The target is an SCP2 sterol-binding domain-containing protein from Marivivens.

Target sequence: MTFEDNVAIIRKGTERASLSDTLKFDCGDDGCIVLGPEGVATADAPADCTIRISTDNLSKLLHGKLNPMTGVMMGKLKVSGNPAVAMKLGQLISQSL

Starting antibody Fv, numbered sequentially along each chain: VH: QVQLVESGPALVKPTQTLTLTCSFSGFSLDSDDVGLSWIRQPPGKALEWLALIIYEDGKSYSSSLKTRLTISKDTSKSQVVLTMTNMDPVDTATYYCARLISKGGGRIPYLDLWGRGTLVTVSS VL: QPVLTQPPSASGTPGQRVTISCSGSSSDIRYLYVSWYQQVPGTAPKLLIYGNNKRPSGVPDRFSGSKSATSASLAISGLQSEDEADYYCAAVDMFVSPSVVFGGGTKLTVL

Predicted complex (target, then binder):
């Protein structure tokens, strides 16, 4: 799965959502995905919550193939900022897929 | 039948290392939705979480006890083992093995099945 | 590491509704899923509620759970003498440092 494939999944999963907070997926050299009140952008901008994750592991997370808890235990993702934003937005994305 | 059975010594002397075994049956540690956890309870006191191990050998420990704890698994024997070093009379407790499971699209974790527990007394 | 606070005791008479609270810091409890466990004296804990308000198969529907931003509650309606037990809330921190935290427990007496 490509970085652009992940952007498309997140856009579709949040197209009907009302967002007040910002969540960033930091995929390293592949780029950043920020979702918030103005929609989804591919920019490295400040966010209320940042999830550092590889492109491949983000694809697994979005497809329900990566358990977030075990992902943190195995070092496949790291959460910084406000984790309540990650929980809220993750639930919205999971429900829309 | 899904079962968890704790085994180990009933009596340990101070400074000794405790080794506890959780034997499980009726399920496998073969996905990241299933883990095994150790919890203890001193007589008349609250439950205290100790450690967790998952399928991919990820491990987590109580921050206050992590230097004394080691959790491991042996999938060929369907067992999870906890060792706790430098035992002290305050470590006298019933030790429980419990299954942690994640459910639904949110992967909500909880302890759905508990063993009956094993009492470990630490006394000189 | 989050702290979950419960009242040390609660009581009720048969047929009444009793509520047991579980409080944490607002940021900790807000993003966590809460589960509840019943422990009859001399026995192992048993799951009653997971995911704040979900009841596993085999648990009577007189047990229910709820959660606000700052607290969780276990409610027992139609209180029965066999409900006399210790009750623990717990949360699993999935994102910062995966861990399980228990409340201090509530001893429920059925009068």
């Amino acid at each position: 799965m490509t970085f652009e494939d992940n952007v498309a999944i997140i856009r579709k999963g949040t197209e009907r959502a009302s967002l007040s907070d910002t969540l960033k997926f930091d995929c390293g050299d592949d780029g950043c995905i920020v979702l918030g009140p103005e929609g989804v952008a591919t920019a490295d901008a400040p966010a209320d919550c940042t999830i550092r994750i590889s492109t491949d592991n983000l694809s697994k997370l979005l497809h329900g193939k990566l358990n977030p808890m075990t992902g943190v235990m195995m070092g496949k993702l790291k959460v910084s900022g406000n984790p309540a934003v990650a929980m809220k937005l993750g639930q919205l994305i999971s429900q829309s897929l | 039948q899904v079962q968890l059975v704790e085994s180990g010594p009933a009596l340990v002397k101070p400074t000794q290392t405790l080794t506890l075994t959780c034997s499980f049956s009726g399920f496998s540690l073969d996905s990241d939705d299933v883990g095994l956890s150790w919890i203890r309870q001193p007589p008349g006191k609250a439950l205290e979480w100790l450690a967790l191990i998952i399928y991919e050998d990820g491990k987590s420990y109580s921050s206050s006890l992590k230097t004394r704890l080691t959790i491991s698994k042996d999938t060929s024997k369907s067992q999870v083992v906890l060792t706790m070093t430098n035992m002290d009379p305050v470590d006298t407790a019933t030790y429980y093995c419990a299954r942690l499971i994640s459910k639904g699209g949110g992967r909500i974790p909880y302890l759905d099945l508990w063993g009956r527990g094993t009492l470990v007394t630490v006394s000189s | 590491q989050p702290v979950l606070t419960q009242p040390p005791s609660a009581s009720g008479t048969p047929g009444q509704r009793v509520t047991i609270s579980c409080s944490g810091s607002s940021s900790d409890i807000r993003y966590l899923y809460v589960s509840w466990y019943q422990q009859v004296p001399g026995t192992a804990p048993k799951l009653l509620i997971y995911g704040n308000n979900k009841r596993p198969s085999g648990v009577p529907d007189r047990f229910s759970g709820s959660k606000s931003a700052t607290s969780a509650s276990l409610a027992i309606s139609g209180l029965q003498s066999e409900d006399e037990a210790d009750y623990y809330c717990a949360a699993v921190d999935m994102f910062v440092s995966p861990s399980v935290v228990f409340g201090g427990g509530t001893k429920l007496t059925v009068l």

Every structure and binding outcome here comes from computation, and none from measurement.

## Trial 1

VH G58E, in CDR-H2, is predicted to weaken binding greatly. VH Gly58 only grazes target Met73 and Met74, and with glutamate there the complex cannot be modelled reliably. A charged side chain may fit poorly beside these methionines, but there are no dependable contacts to confirm this. The starting design remains the parent sequence, on which the next swap is made.

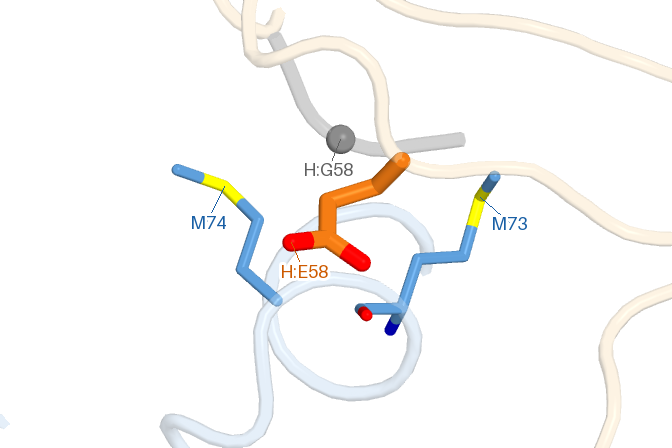
VH G58E near target Met73 and Met74, with the old side chain in gray, the new one in orange and target residues in blue. Only one of the repeated predictions is pictured each time, with dashes for its possible hydrogen bonds; a bond that most other predictions lack is treated as absent in the text.

## Trial 2

VH K59P, the next position in CDR-H2, gives a large predicted loss. VH Lys59 makes only marginal contact with target Met73, and the proline variant has no trustworthy placement on the target. Proline restricts the backbone and lacks an amide hydrogen, so it may distort the loop. The swap is discarded.

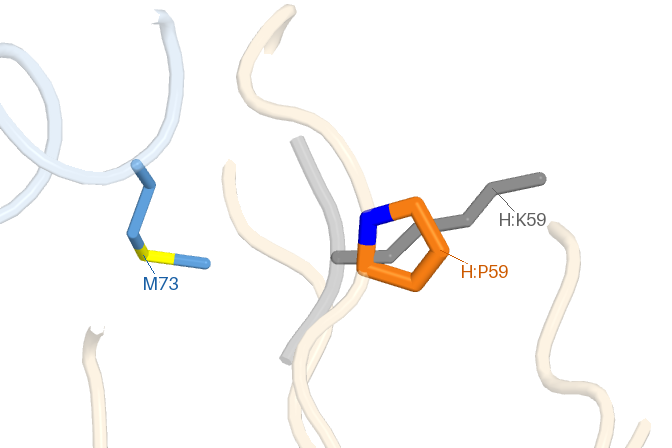
VH K59P beside target Met73, with the variant laid onto the earlier design's pose.

## Trial 3

VH G105L, in CDR-H3, is predicted to strengthen binding. Where glycine just brushes target Ser94, leucine rests against target Gln95, and the added contact surface plausibly helps in this version of the loop. Elsewhere, VL Val92 replaces VH Leu100 against target Met69, and VL Phe95 loses target Pro68. The swap enters the parent sequence.

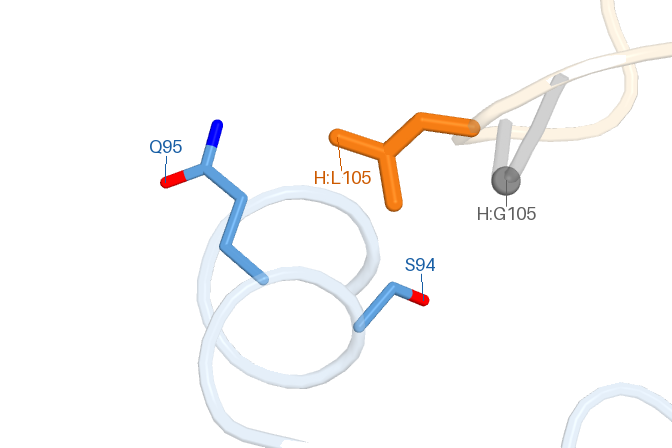
VH G105L with target Ser94 and Gln95.

## Trial 4

With VH E56I in CDR-H2, predicted affinity falls sharply. VH Glu56 lies against target Met74 and forms a salt bridge with target Lys76, whereas isoleucine keeps only the methionine contact. The missing charge pair is a likely contributor, although VH Pro109 also leaves target Met69 and VL Val96 leaves target Pro83. Glutamate is retained.

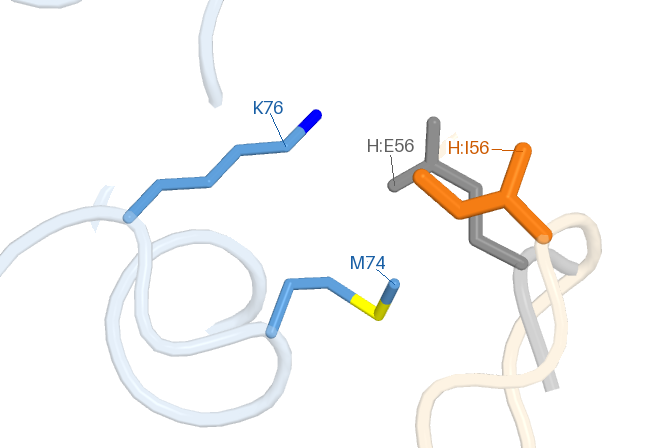
VH E56I with target Met74 and Lys76.

## Trial 5

VL M94E, in CDR-L3, makes the modelled interaction weaker. The methionine touches target Pro68 and Met69, while glutamate keeps only Met69. The hydrogen bond from VH Asp33 to target Asn67 also disappears, as do CDR-H2 contacts with target Met74. This nonpolar patch probably offers a carboxylate little in return for the water it must shed. The parent sequence is unchanged.

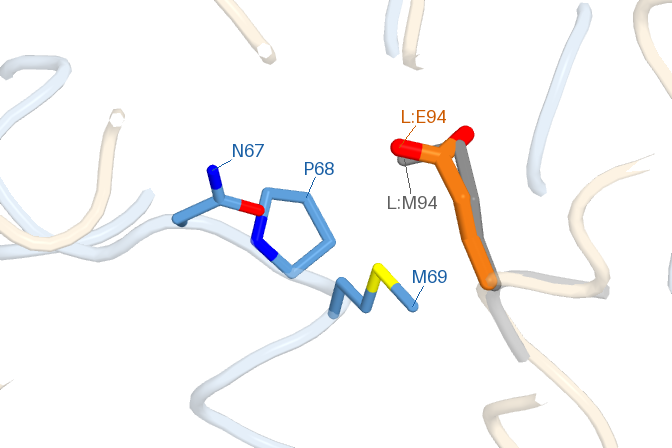
VL M94E with target Asn67, Pro68 and Met69.

## Trial 6

VH I54L + S102N gives a predicted loss. In CDR-H2, Ile54 spans target Thr70, Met73 and Met74, but the differently branched leucine reaches only Met73. In CDR-H3, Ser102 hydrogen-bonds to target Asn67, whereas asparagine merely skims Asn67 and Met69. The VH Asp33 hydrogen bond and VH Glu56 salt bridge are also lost. Either swap could be responsible, and neither is kept.

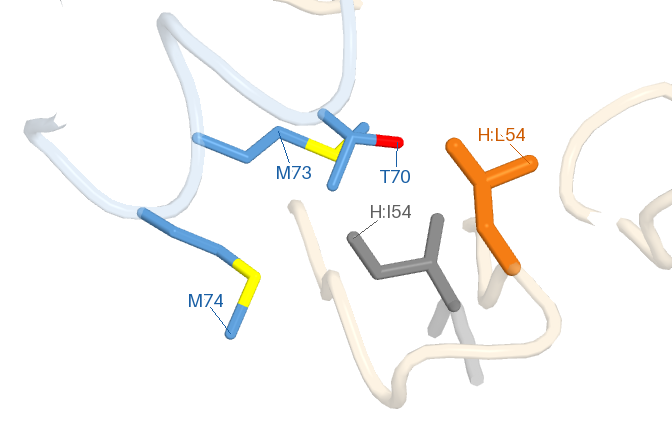
VH I54L with target Thr70, Met73 and Met74.

## Trial 7

With VH R107W + VL F95L, computed binding goes up. In CDR-H3, Arg107 hydrogen-bonds to the backbone of target Gly64 and lies along Asn67 and Pro68. Tryptophan keeps Pro68 and reaches target Met87, Gly90 and Ile93, a largely nonpolar helical surface where the glycine may leave room for a broad ring. In CDR-L3, Leu95 preserves the phenylalanine's contacts with target Val79 and Met87 and adds Ala86.

Better hydrophobic fit appears to outweigh the lost hydrogen bonds, including that from VL Tyr33 to target Gln91. The contributions of the two swaps cannot be separated, and both pass into the parent sequence.

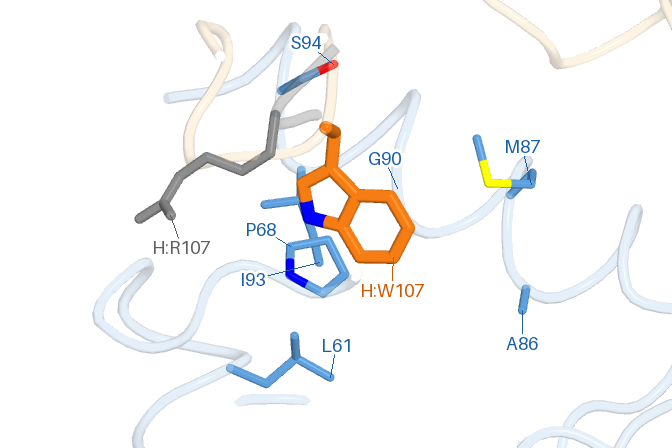
VH R107W with target Leu61, Pro68, Ala86, Met87, Gly90, Ile93 and Ser94.

## Trial 8

VH L105G, which restores the original CDR-H3 residue, brings a predicted gain. Leucine by now contacts target Gly64, Ile93 and Leu97, while glycine only lightly touches Gly64, Leu66 to Pro68, and Leu97. Meanwhile, VH Ile108 gains contact with target Ser94.

The preference at this position has thus reversed since trial 3. One interpretation is that, once VH Trp107 occupies the surface around target Ile93, a small, flexible neighbour lets the loop settle better. Glycine is carried forward.

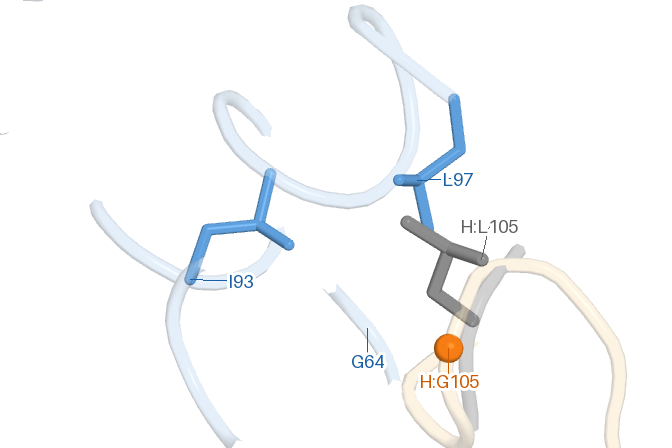
VH L105G with target Gly64, Ile93 and Leu97.

## Trial 9

VH S102R, in CDR-H3, is predicted to weaken binding. Serine now scarcely reaches target Asn67, whereas arginine lies against Asn67 and Met69 and hydrogen-bonds to Thr70. However, VH Asp32 loses its backbone hydrogen bond with that threonine. The new contacts may not repay this loss or the cost of confining a long, charged side chain. Serine stays.

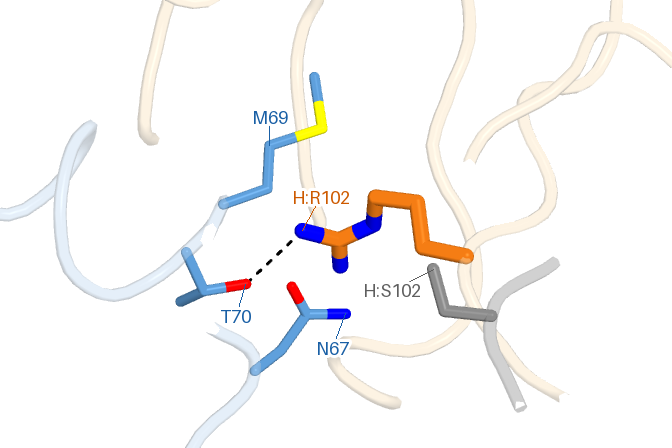
VH S102R with target Asn67, Met69 and Thr70.

## Trial 10

With VH I108T + VL Y31L, the modelled interaction gets much weaker. Ile108 in CDR-H3 touches target Ser94, and Tyr31 in CDR-L1 covers target Ala84, Met87 and Lys88. Neither replacement holds a consistent contact, and VH Trp107 loses target Ile93 while VL Tyr33 loses its hydrogen bond to target Ser94. The grip on this helical stretch seems to loosen, although neither swap is tested alone. Both are dropped.

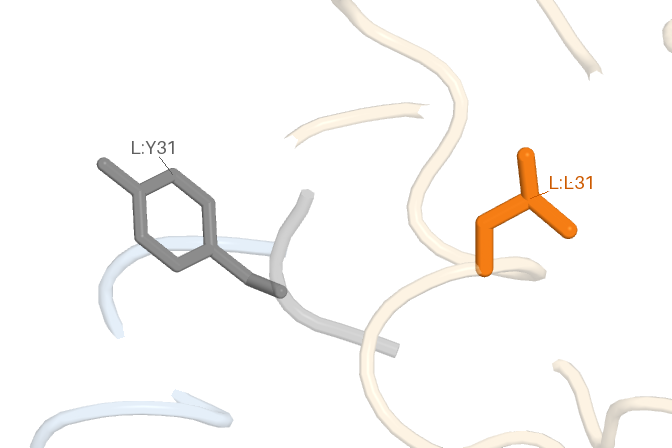
VL Y31L, with the old binder laid onto the new pose and no target residue close enough to draw.

## Trial 11

After VH S60V in CDR-H2, predicted affinity falls. Valine turns serine's glancing contact with target Met73 into closer packing. Across the interface, however, VH Trp107 loses target Ile93, VH Ile108 loses target Ser94, and VL Tyr31 loses target Met87. The extra bulk may shift the antibody away from that surface. The parent sequence keeps serine.

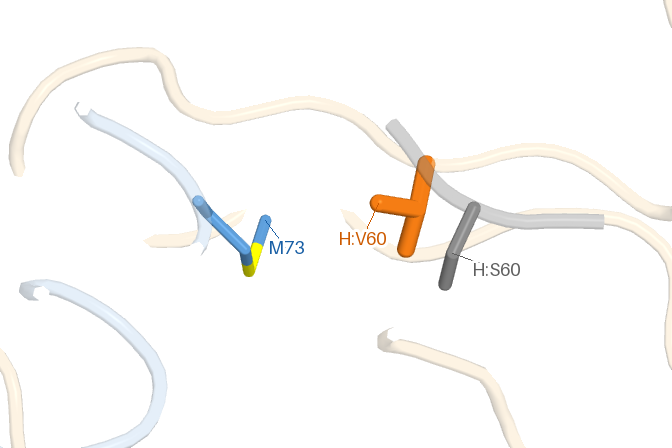
VH S60V beside target Met73.

## Trial 12

For VH G58D + G105L, computed binding goes down. Both residues make firmer contact than the glycines they replace: Asp58 with target Thr70, Met73 and Met74, and Leu105 with target Gly64 and Ile93. Yet VH Glu56 loses target Met74, and VH Ile108 loses the target Ser94 contact gained in trial 8. That trial already disfavors leucine in this background, so the effect of aspartate is unresolved. Both glycines remain.

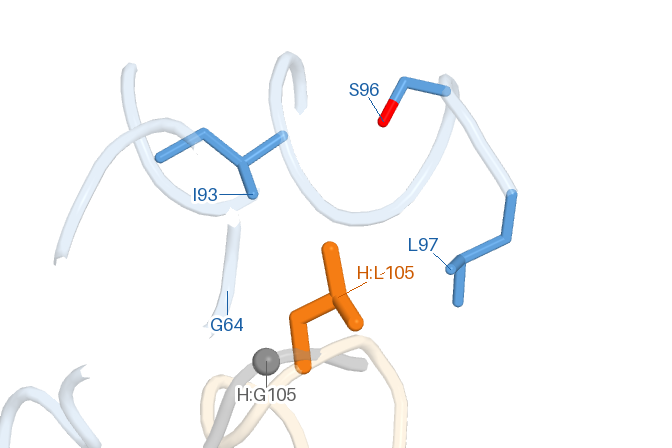
VH G105L with target Gly64, Ile93, Ser96 and Leu97.

## Trial 13

VH G104R + G106I, both in CDR-H3, yields a predicted loss. Gly104 sits at the fringe of target Ser94 and Leu97, and Gly106 at the fringe of target Asn67 and Pro68. Arginine only grazes target Gly64, and isoleucine finds no lasting partner. VH Trp107 trades target Leu61 for Leu66, and VH Asp33 loses its hydrogen bond to target Asn67, suggesting that the pair reshapes the loop unfavorably. Neither swap is adopted.

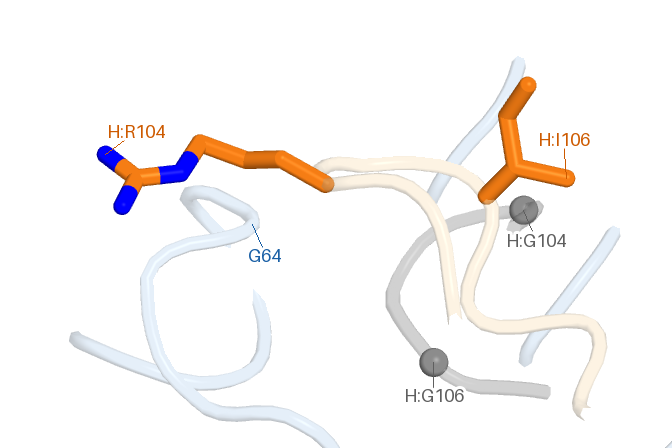
VH G104R + G106I near target Gly64, with the old binder laid onto the new pose.

## Trial 14

VL Y31D, in CDR-L1, leaves predicted affinity about the same. Tyrosine's packing against target Ala84, Met87 and Lys88 gives way to a backbone hydrogen bond with target Gln91. The ring therefore seems replaceable. This hints that VH I108T matters in trial 10, although leucine and aspartate need not behave alike at VL position 31. The parent sequence keeps tyrosine.

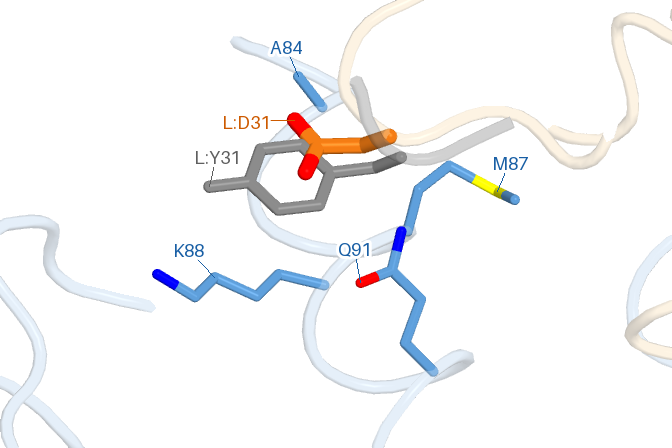
VL Y31D with target Ala84, Met87, Lys88 and Gln91.

## Trial 15

VH G106F, in CDR-H3, is predicted to weaken binding severely. Glycine lightly touches target Asn67 and Pro68, whereas phenylalanine lies against target Gln91. VH Trp107 gains target Leu66 but loses Leu61 and Met87, and VH Asp33 again loses target Asn67. The resemblance to trial 13 suggests that bulk at VH position 106 unseats the adjacent tryptophan. The swap is discarded.

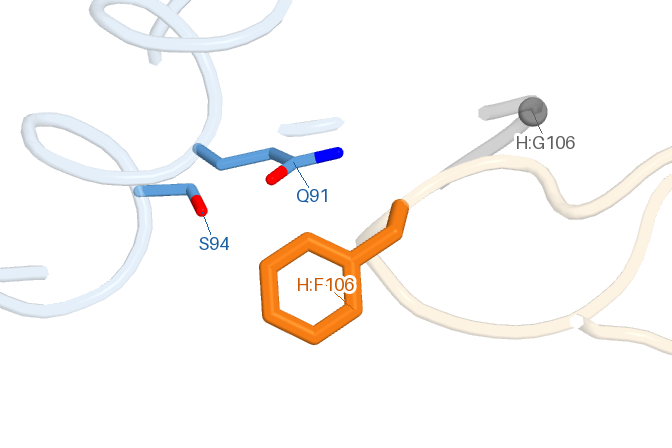
VH G106F with target Gln91 and Ser94, with the old binder laid onto the new pose.

## Final design and predicted preferences

The best design overall is the parent sequence from trial 8. It differs from the start by VH R107W + VL F95L, which together give a large predicted gain, and its interface is modelled with confidence.

Final sequence: VH: QVQLVESGPALVKPTQTLTLTCSFSGFSLDSDDVGLSWIRQPPGKALEWLALIIYEDGKSYSSSLKTRLTISKDTSKSQVVLTMTNMDPVDTATYYCARLISKGGGWIPYLDLWGRGTLVTVSS VL: QPVLTQPPSASGTPGQRVTISCSGSSSDIRYLYVSWYQQVPGTAPKLLIYGNNKRPSGVPDRFSGSKSATSASLAISGLQSEDEADYYCAAVDMLVSPSVVFGGGTKLTVL

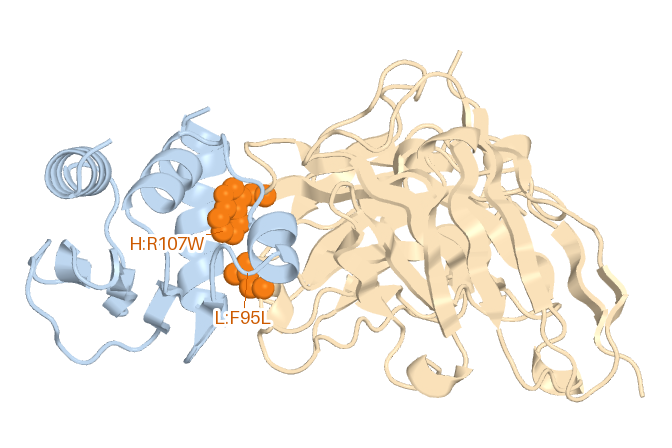
The final complex, with the target in pale blue, the binder in pale orange and the side chains changed by VH R107W + VL F95L as orange spheres.

The predictions favor hydrophobic side chains fitted to a methionine-rich surface. A broad aromatic at VH 107 covers target Leu61, Pro68, Met87, Gly90 and Ile93, paired with leucine at VL 95 against target Val79, Ala86 and Met87. VL Met94 and Pro98 and VH Leu52 and Ile54 supply nonpolar contacts around target Met69 to Met73, while VL Val96 meets target Pro83 and VH Ile108 meets target Ser94.

Polar anchoring comes from VH Asp32 and Asp33 around target Asn67 and Thr70, and from VL Tyr33 at target Ser94. Glutamate is favored over isoleucine at VH 56, although its salt bridge is not evident in the final model. VL 31 accepts tyrosine or aspartate.

With VH Trp107 and VL Leu95 in place, the models favor glycines at VH 104 to 106 and small residues at VH 58, 60 and 102. They disfavor proline at VH 59, glutamate at VL 94, and added bulk that gains a local contact while displacing others.